The surface this nanobody covers on its target, the mercuric transport protein periplasmic component, is formed by helices and their adjoining loops. A hydrophobic patch of leucine, valine, phenylalanine and cysteine side chains is bordered by acidic and basic residues.

Target sequence: MRNILMIAATNLWVSVALAGAPQTVTLDVKNMYCDLCPVTVRKSLEHVPGVAEAKVDFAQKTATVKFDPDRATAAVLVKATTDAGFPSAVHK

Starting nanobody: QVQLVESGGGLVQAGGSLRLSCTASGRTDSILLIAWFRQAPGKERDRVSAIFWDDGDTWYHDSVKGRFTISRDNAKNTVYLQMNSLKPEDTAVYYCAALERGITPREPHYAYWGQGTQVTVSS

Modelled complex:
């Protein structure tokens, strides 16, 4: 029945709000022909709000992106690499 | 429109150090990254290092990792290449170049180049 108990409950609510489930998509990425290109692709994806991790496979020309689906979408990720000069599409 | 001015080249003995500078002016908000290239006589021009303009993230060619450090002075629009433990094979003309946003970082796409500065490493 103290204000301290209400603050503790508020903190518990904040902890529950972290429950959003991340999603992963793989993009097929074009134009990755140079040794600096994978870094540029990764950074374009990391700048998208809601992206937790982006991993680029230069040999397979793919990017695998873990993201918060409440903050980002596959379409936004494709746009991010495309605007950086690397057209991409969701891997089928 | 971006202009790049290089300085800091010279003659140094093997094991020595030099610091190259590249000062950018003009529409620097369009720059994605600054790269250093080098070209020795009779050789192809190779990218040695790069720094991303906004966040200062770096890239190094394997031949210079651990010896060269690229950095940026935010206040001066200047990129530095600190070259330590220099070897005779580092002898080349060094160029800084700027890549604009929205283009892949392949050599033909660098729109702005300095005039080059000679680095000579004697044994």
């Amino acid at each position: 029945m103290r204000n301290i108990l209400m603050i503790a409950a508020t903190n518990l609510w904040v902890s529950v709000a972290l429950a959003g489930a991340p999603q992963t998509v793989t993009l097929d990425v074009k134009n990755m022909y140079c040794d600096l290109c994978p870094v540029t692709v990764r950074k374009s994806l990391e700048h998208v709000p809601g992206v937790a991790e982006a991993k680029v496979d230069f040999a397979q020309k793919t990017a695998t992106v873990k993201f918060d689906p409440d903050r980002a979408t596959a379409a936004v990720l494709v746009k991010a690499t495309t605007d950086a000069g690397f057209p991409s599409a969701v891997h089928k | 429109q971006v202009q790049l001015v290089e300085s800091g080249g010279g003659l140094v003995q093997a094991g020595g150090s030099l610091r190259l500078s590249c000062t950018a002016s003009g529409r620097t908000d369009s720059i994605l990254l600054i790269a250093w290239f080098r070209q020795a006589p009779g050789k192809e021009r190779d990218r040695v290092s790069a720094i991303f303009w906004d966040d200062g993230d770096t890239w190094y060619h394997d031949s210079v990792k651990g010896r060269f450090t690229i950095s940026r002075d935010n206040a001066k629009n200047t990129v530095y290449l600190q070259m330590n433990s220099l070897k005779p094979e580092d002898t080349a003309v060094y160029y800084c170049a700027a890549l604009e946003r929205g283009i892949t970082p392949r050599e033909p796409h660098y729109a702005y180049w300095g005039q080059g500065t000679q680095v000579t490493v004697s044994s």

Numbering is sequential along each chain and follows no antibody scheme. The structures and binding effects described here may be plausible, but all are computed and none is measured.

At the start, the binder's CDR3 lays Thr104, Pro105 and Arg106 across the region around target Cys34, Cys37 and Phe86. In CDR2, Phe52 and Trp59 rest against target Leu36, while Asp55 and Asp57 pair with target Lys43. Framework Arg47 forms a salt bridge with target Asp35. Each variant is a mutation of the template, meaning the best binder so far, and is compared with it.

## Variant 1: Arg106Lys

Arg106Lys, in CDR3, is strongly disfavored by the calculation. The arginine lies against target Cys34, whereas the lysine variant cannot be placed reliably on the target. Both residues are positive, so the broad, flat guanidinium group may matter more than charge alone.

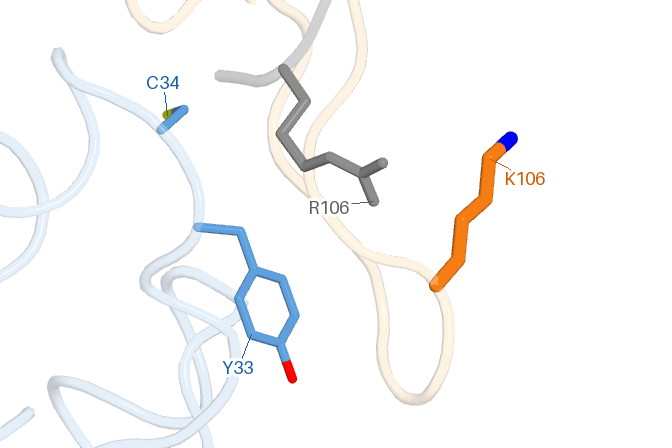
Arg106Lys is overlaid on the template's pose, with the old side chain gray, the new one orange, and target Tyr33 and Cys34 blue. These views use one predicted model apiece and draw its polar contacts as dashes; a bond that most other predictions lack is treated as absent in the text.

## Variant 2: Pro105Asp

Pro105Asp is predicted to weaken binding. This CDR3 proline nestles among target Cys34, Leu36, Cys37, Thr40 and Phe86, and with aspartate the binding mode becomes uncertain. Burying a carboxylate in such nonpolar surroundings is probably costly, as is losing the ring that stiffens the loop.

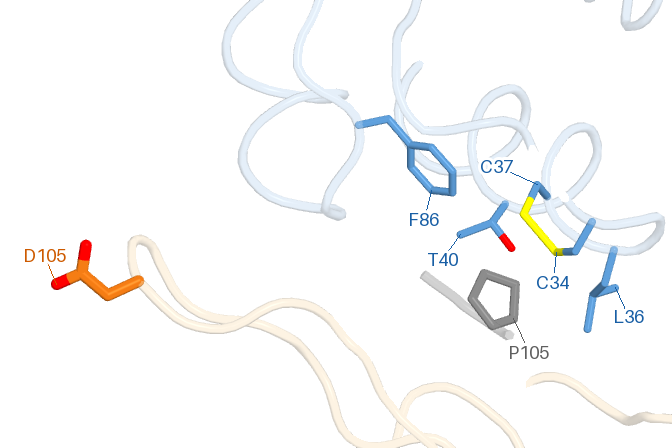
Pro105Asp is overlaid on the template's pose beside target Cys34, Leu36, Cys37, Thr40 and Phe86.

## Variant 3: Gly102Tyr

Gly102Tyr comes out far behind in the prediction. The CDR3 glycine only grazes target Asp83, Ala84 and Gly85, and tyrosine yields no dependable model of the complex. Glycine may be useful here for its small size or for the backbone angles it allows.

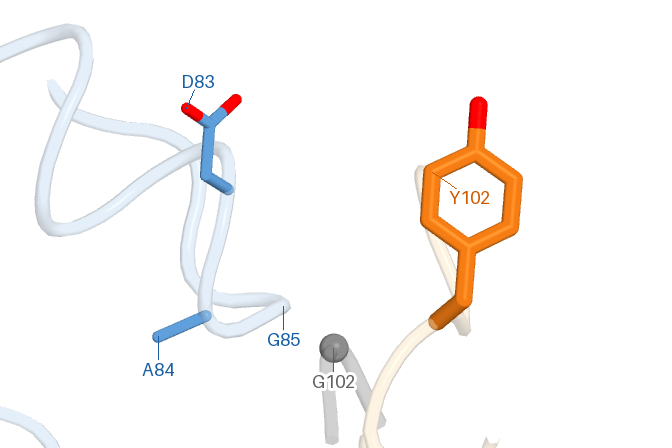
Gly102Tyr is shown with target Asp83, Ala84 and Gly85.

## Variant 4: Phe52Leu

The calculation heavily disfavors Phe52Leu in CDR2. The phenyl ring spans target Leu36, Val39 and Lys43, while the leucine variant has no well-defined placement. Leucine is also hydrophobic, but presumably too short to cover the same surface.

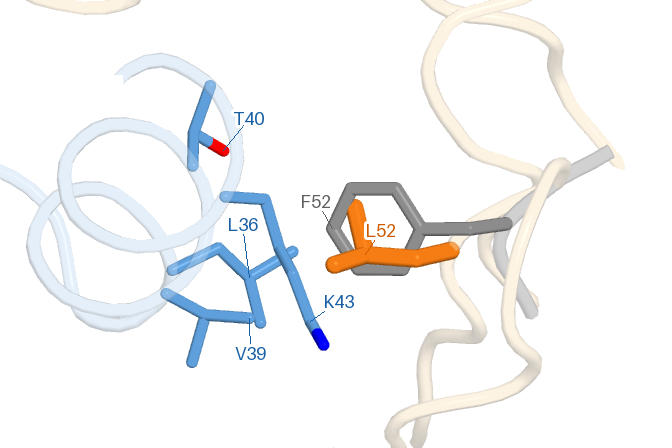
Phe52Leu is shown with target Leu36, Val39, Thr40 and Lys43.

## Variant 5: Leu33Tyr

Leu33Tyr, in CDR1, falls behind in the prediction. The binder's leucine makes a nonpolar contact with target Leu36, and the tyrosine's contacts cannot be assigned with confidence. A larger ring might crowd the other binder side chains gathered around that target residue.

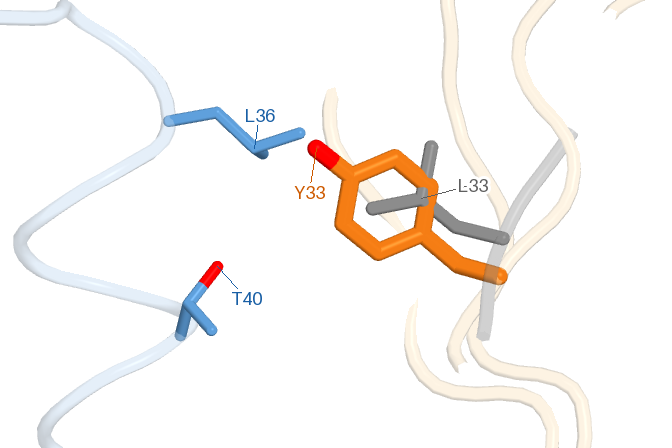
Leu33Tyr appears beside target Leu36 and Thr40.

## Variant 6: Tyr110Arg

Tyr110Arg is disfavored by the calculation. This CDR3 tyrosine merely brushes target Leu36, yet arginine leaves the complex uncertain. So light a contact explains little, though the ring might help support the loop.

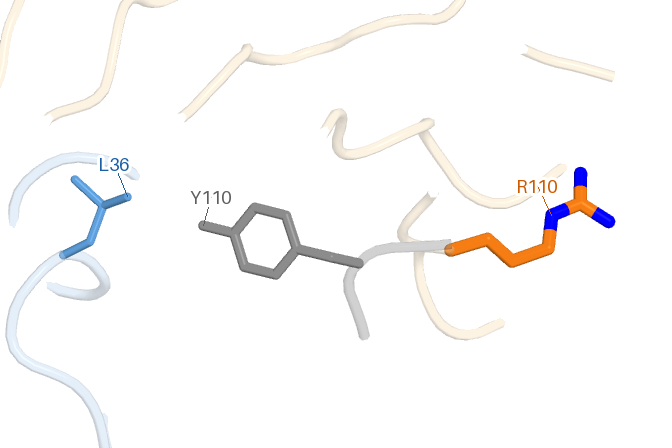
Tyr110Arg is superimposed on the template's pose near target Leu36.

## Variant 7: Phe52Thr

Phe52Thr is predicted to weaken binding greatly. A small, polar side chain replaces the ring that covers target Leu36, Val39 and Lys43, and no convincing arrangement emerges. Together with the leucine result, this suggests a need for a broad aromatic face.

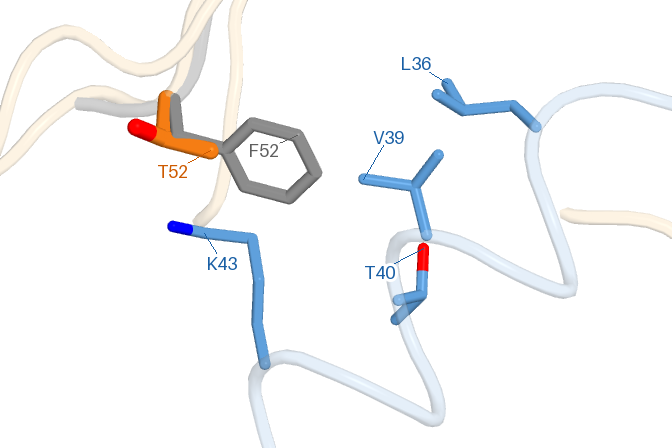
Phe52Thr is overlaid on the template's pose with target Leu36, Val39, Thr40 and Lys43.

## Variant 8: Pro105His

With Pro105His, the design comes out far behind in the prediction. Proline's close fit around target Cys34, Cys37 and Phe86 gives way to an unresolved binding mode. Histidine is larger and more polar, and probably neither fits the site nor holds the backbone as proline does.

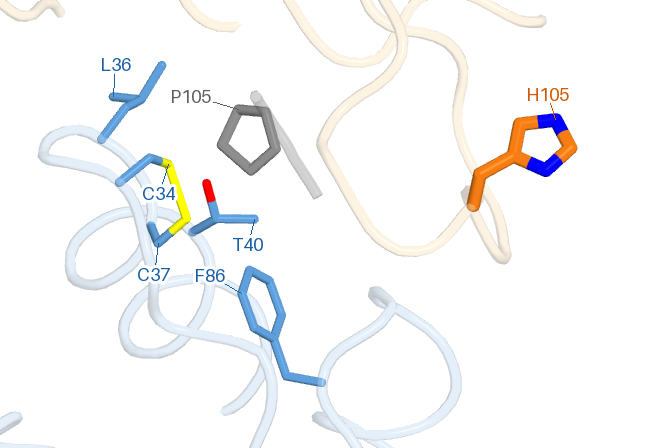
Pro105His is superimposed on the template's pose among target Cys34, Leu36, Cys37, Thr40 and Phe86.

## Variant 9: Gly102Arg

Gly102Arg is sharply disfavored by the calculation. Glycine skims target Asp83, a conceivable partner for arginine, but the variant cannot be positioned with confidence. Any attraction seems to be outweighed by the cost of adding a side chain here.

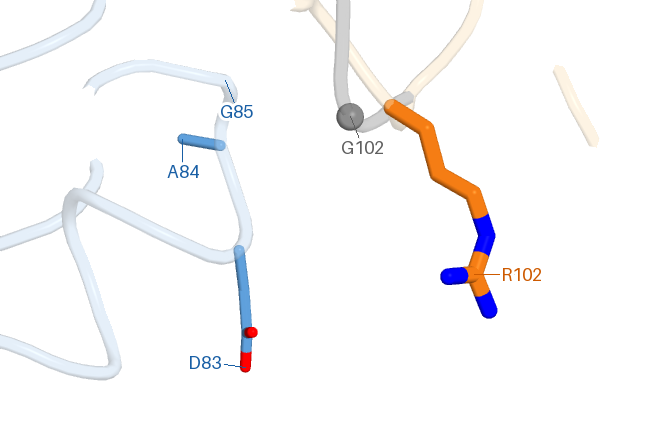
Gly102Arg is overlaid on the template's pose near target Asp83, Ala84 and Gly85.

## Variant 10: Ile103Glu

Ile103Glu, in CDR3, is predicted to strengthen binding greatly. Isoleucine and glutamate both make only glancing contact with target Ala84, so the contacts do not explain the gain. One possibility is that this position faces solvent, which suits a carboxylate better than a hydrocarbon. This variant becomes the template, and Glu103 is carried forward.

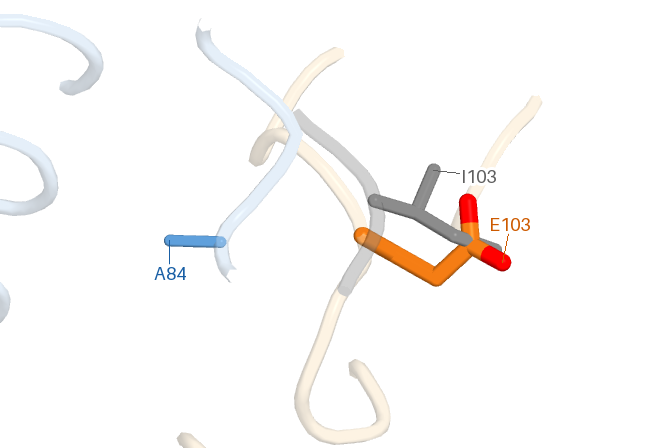
Ile103Glu is shown beside target Ala84.

## Variant 11: Pro105Ala

Pro105Ala comes out far behind the new template in the prediction. Proline here sits against target Cys34, Leu36, Cys37 and Thr40, whereas alanine gives no trustworthy complex. Alanine adds neither charge nor bulk, which suggests that the proline ring itself matters, for its packing, its rigidity or both.

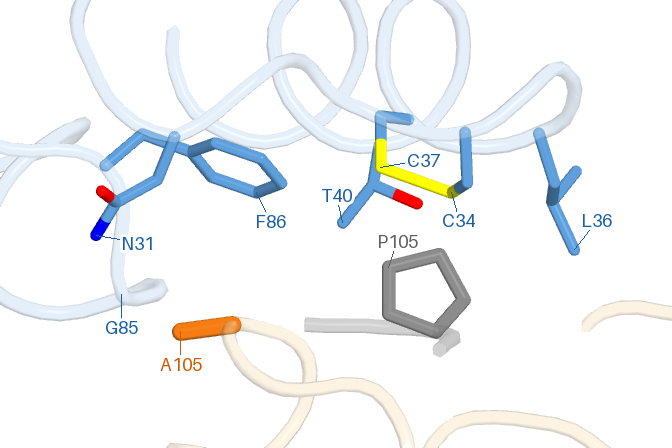
Pro105Ala is overlaid on the template's pose, with target residues including Cys34, Leu36, Cys37 and Thr40.

## Variant 12: Asp29Ser

Asp29Ser leaves predicted binding essentially unchanged. Neither residue at this CDR1 position keeps a consistent contact with the target, which probably explains why removing the charge matters so little. The template retains Asp29.

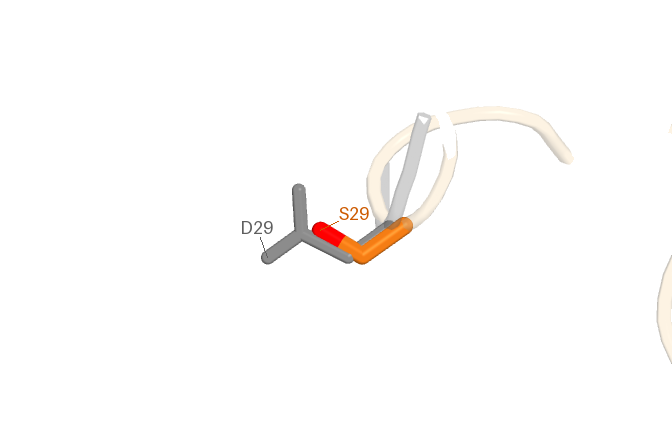
Asp29Ser is shown with no target residue close enough to draw.

## Variant 13: Gly102Met

The calculation strongly disfavors Gly102Met. Where glycine grazes target Asp83, Ala84 and Gly85, methionine presses against Asp83, and binder Leu33 gains contact with target Leu36. Added contact does not guarantee a better design, and here it may come at the price of a distorted CDR3.

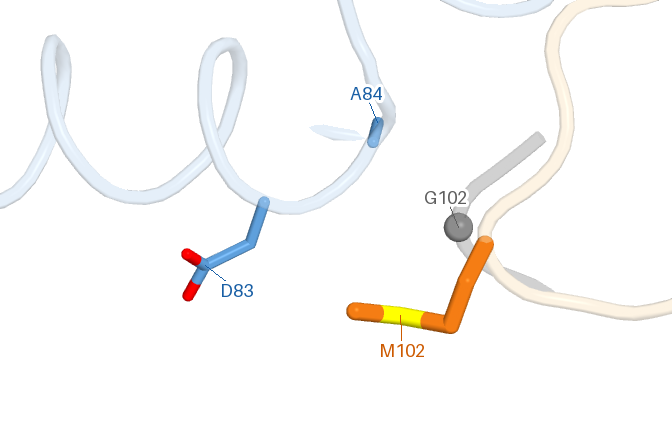
Gly102Met appears with target Asp83 and Ala84.

## Variant 14: Thr104Leu

Thr104Leu is predicted to weaken binding substantially. Leucine keeps this CDR3 position's contacts with target Gly85 and Phe86 and also reaches target Asn31, so lost contacts are not the explanation. Threonine's compact, branched shape or its hydroxyl may suit the loop better.

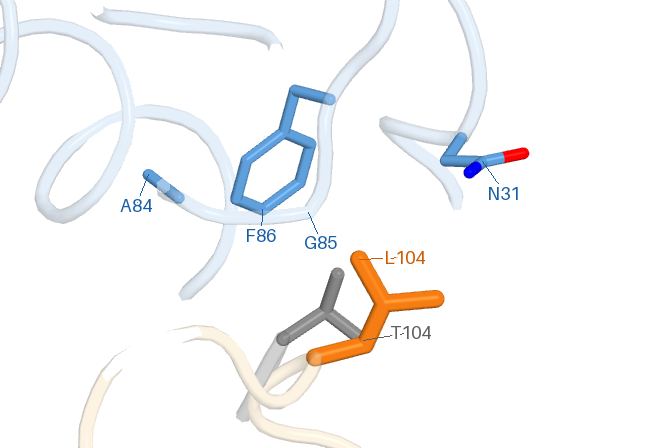
Thr104Leu is shown with target Asn31, Ala84, Gly85 and Phe86.

## Variant 15: Gly102Ile

Gly102Ile lands far behind in the prediction. Glycine's light touch on target Asp83, Ala84 and Gly85 is replaced by an uncertain fit. Aromatic, charged, flexible and branched replacements all fare poorly, pointing to a constraint on space or backbone shape.

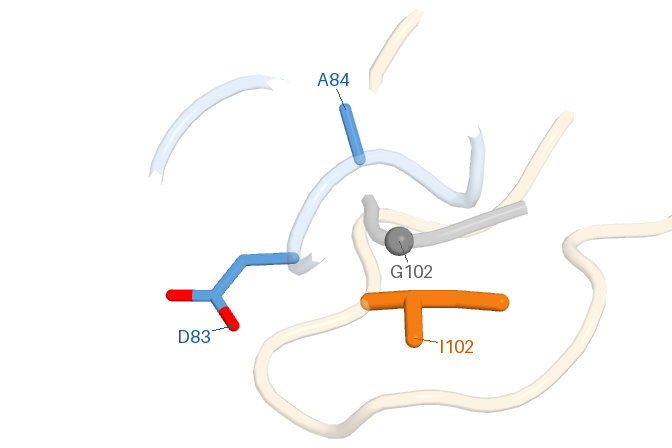
Gly102Ile is superimposed on the template's pose beside target Asp83 and Ala84.

## Variant 16: Phe52Leu

Phe52Leu, now on the template carrying Glu103, is again heavily disfavored by the calculation. Leucine keeps contact with target Lys43 but loses target Leu36 and Val39. Binder Ala50 now meets target Leu36, apparently without making up the difference. This supports the idea that the ring's reach across the patch is important.

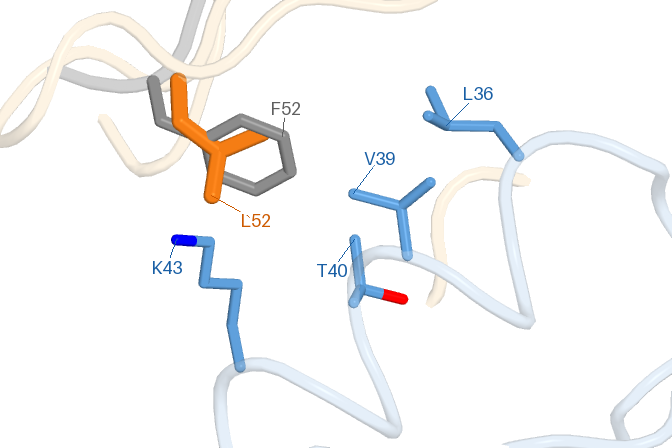
Phe52Leu appears with target Leu36, Val39, Thr40 and Lys43.

## Variant 17: Asp55Tyr

Asp55Tyr, in CDR2, is predicted to weaken binding greatly. The aspartate's salt bridge with target Lys43 is exchanged for tyrosine packing against target His47, and the wider interface shifts. Binder Phe52 trades target Val39 for Thr40, while binder Asp57 loses its salt bridge with target Arg42 and gains a hydrogen bond to target His47. Binder Gly102 also forms a backbone hydrogen bond with target Asp83. The new interactions seem a poor substitute for the lost charge pairs.

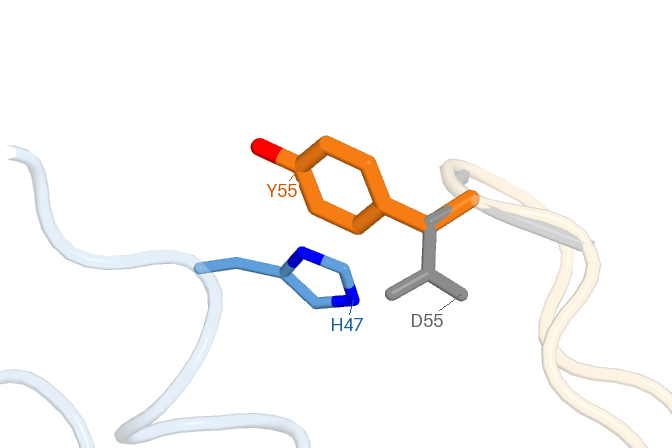
Asp55Tyr is shown near target His47, with the template overlaid on the variant's pose.

## Variant 18: Asp57Glu

Asp57Glu, in CDR2, comes out ahead in the prediction. Glutamate preserves the salt bridges with target Arg42 and Lys43 and also lies against Lys43, a contact that aspartate makes in the starting design but not in the current template. The extra methylene may let the charges pair more comfortably while adding some nonpolar packing. The mutation is kept.

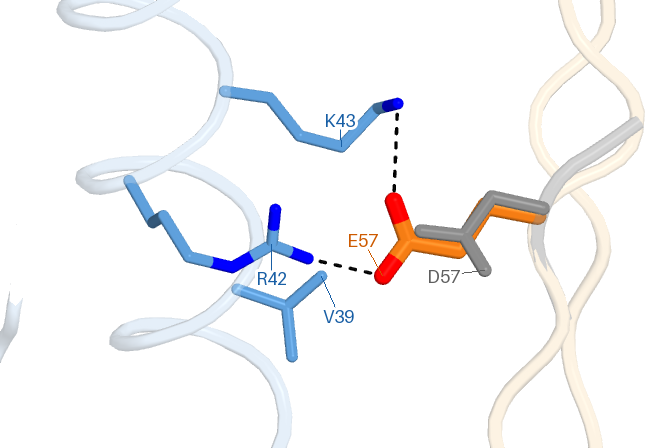
Asp57Glu is shown with target Val39, Arg42 and Lys43.

## The final design

The best design overall is Asp57Glu + Ile103Glu, which has a confidently modelled interface and comes out far ahead of the starting nanobody in the prediction.

Final sequence: QVQLVESGGGLVQAGGSLRLSCTASGRTDSILLIAWFRQAPGKERDRVSAIFWDDGETWYHDSVKGRFTISRDNAKNTVYLQMNSLKPEDTAVYYCAALERGETPREPHYAYWGQGTQVTVSS

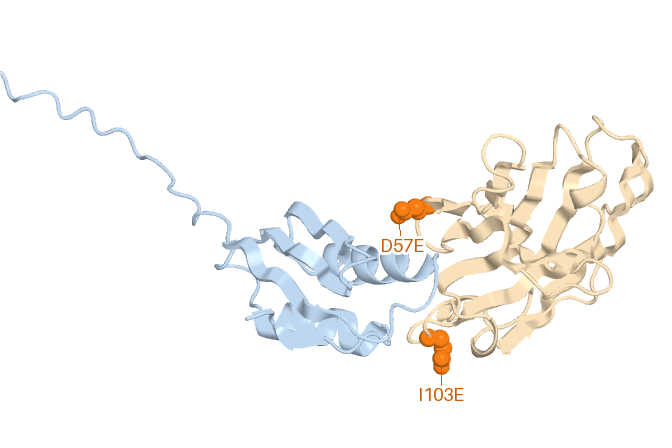
The final complex is shown with the target pale blue, the binder pale orange, and the side chains introduced by Asp57Glu + Ile103Glu as orange spheres.

The predictions favor a binder that covers the target's hydrophobic patch closely and matches the charges around it. At the center, they favor aromatic Phe52 across target Leu36, Val39 and Lys43, and rigid Pro105 against target Cys34, Leu36 and Cys37. On either side of the proline, compact Thr104 meets target Gly85 and Phe86, and Arg106 meets target Tyr33 and Cys34. Binder Arg47 and Trp59 engage target Asp35 and Leu36, although no variant tests them.

Opposite target Arg42 and Lys43, the calculation prefers acidic side chains, with aspartate at binder position 55 and the longer glutamate at 57. Within CDR3, it prefers glycine at 102 and glutamate at 103, even though neither makes much contact.

The predictions argue against adding bulk at binder position 102, shrinking Phe52, replacing Pro105 or trading Asp55 for an aromatic ring. They also disfavor tyrosine at 33, leucine at 104, arginine at 110 and even the charge-preserving lysine at 106.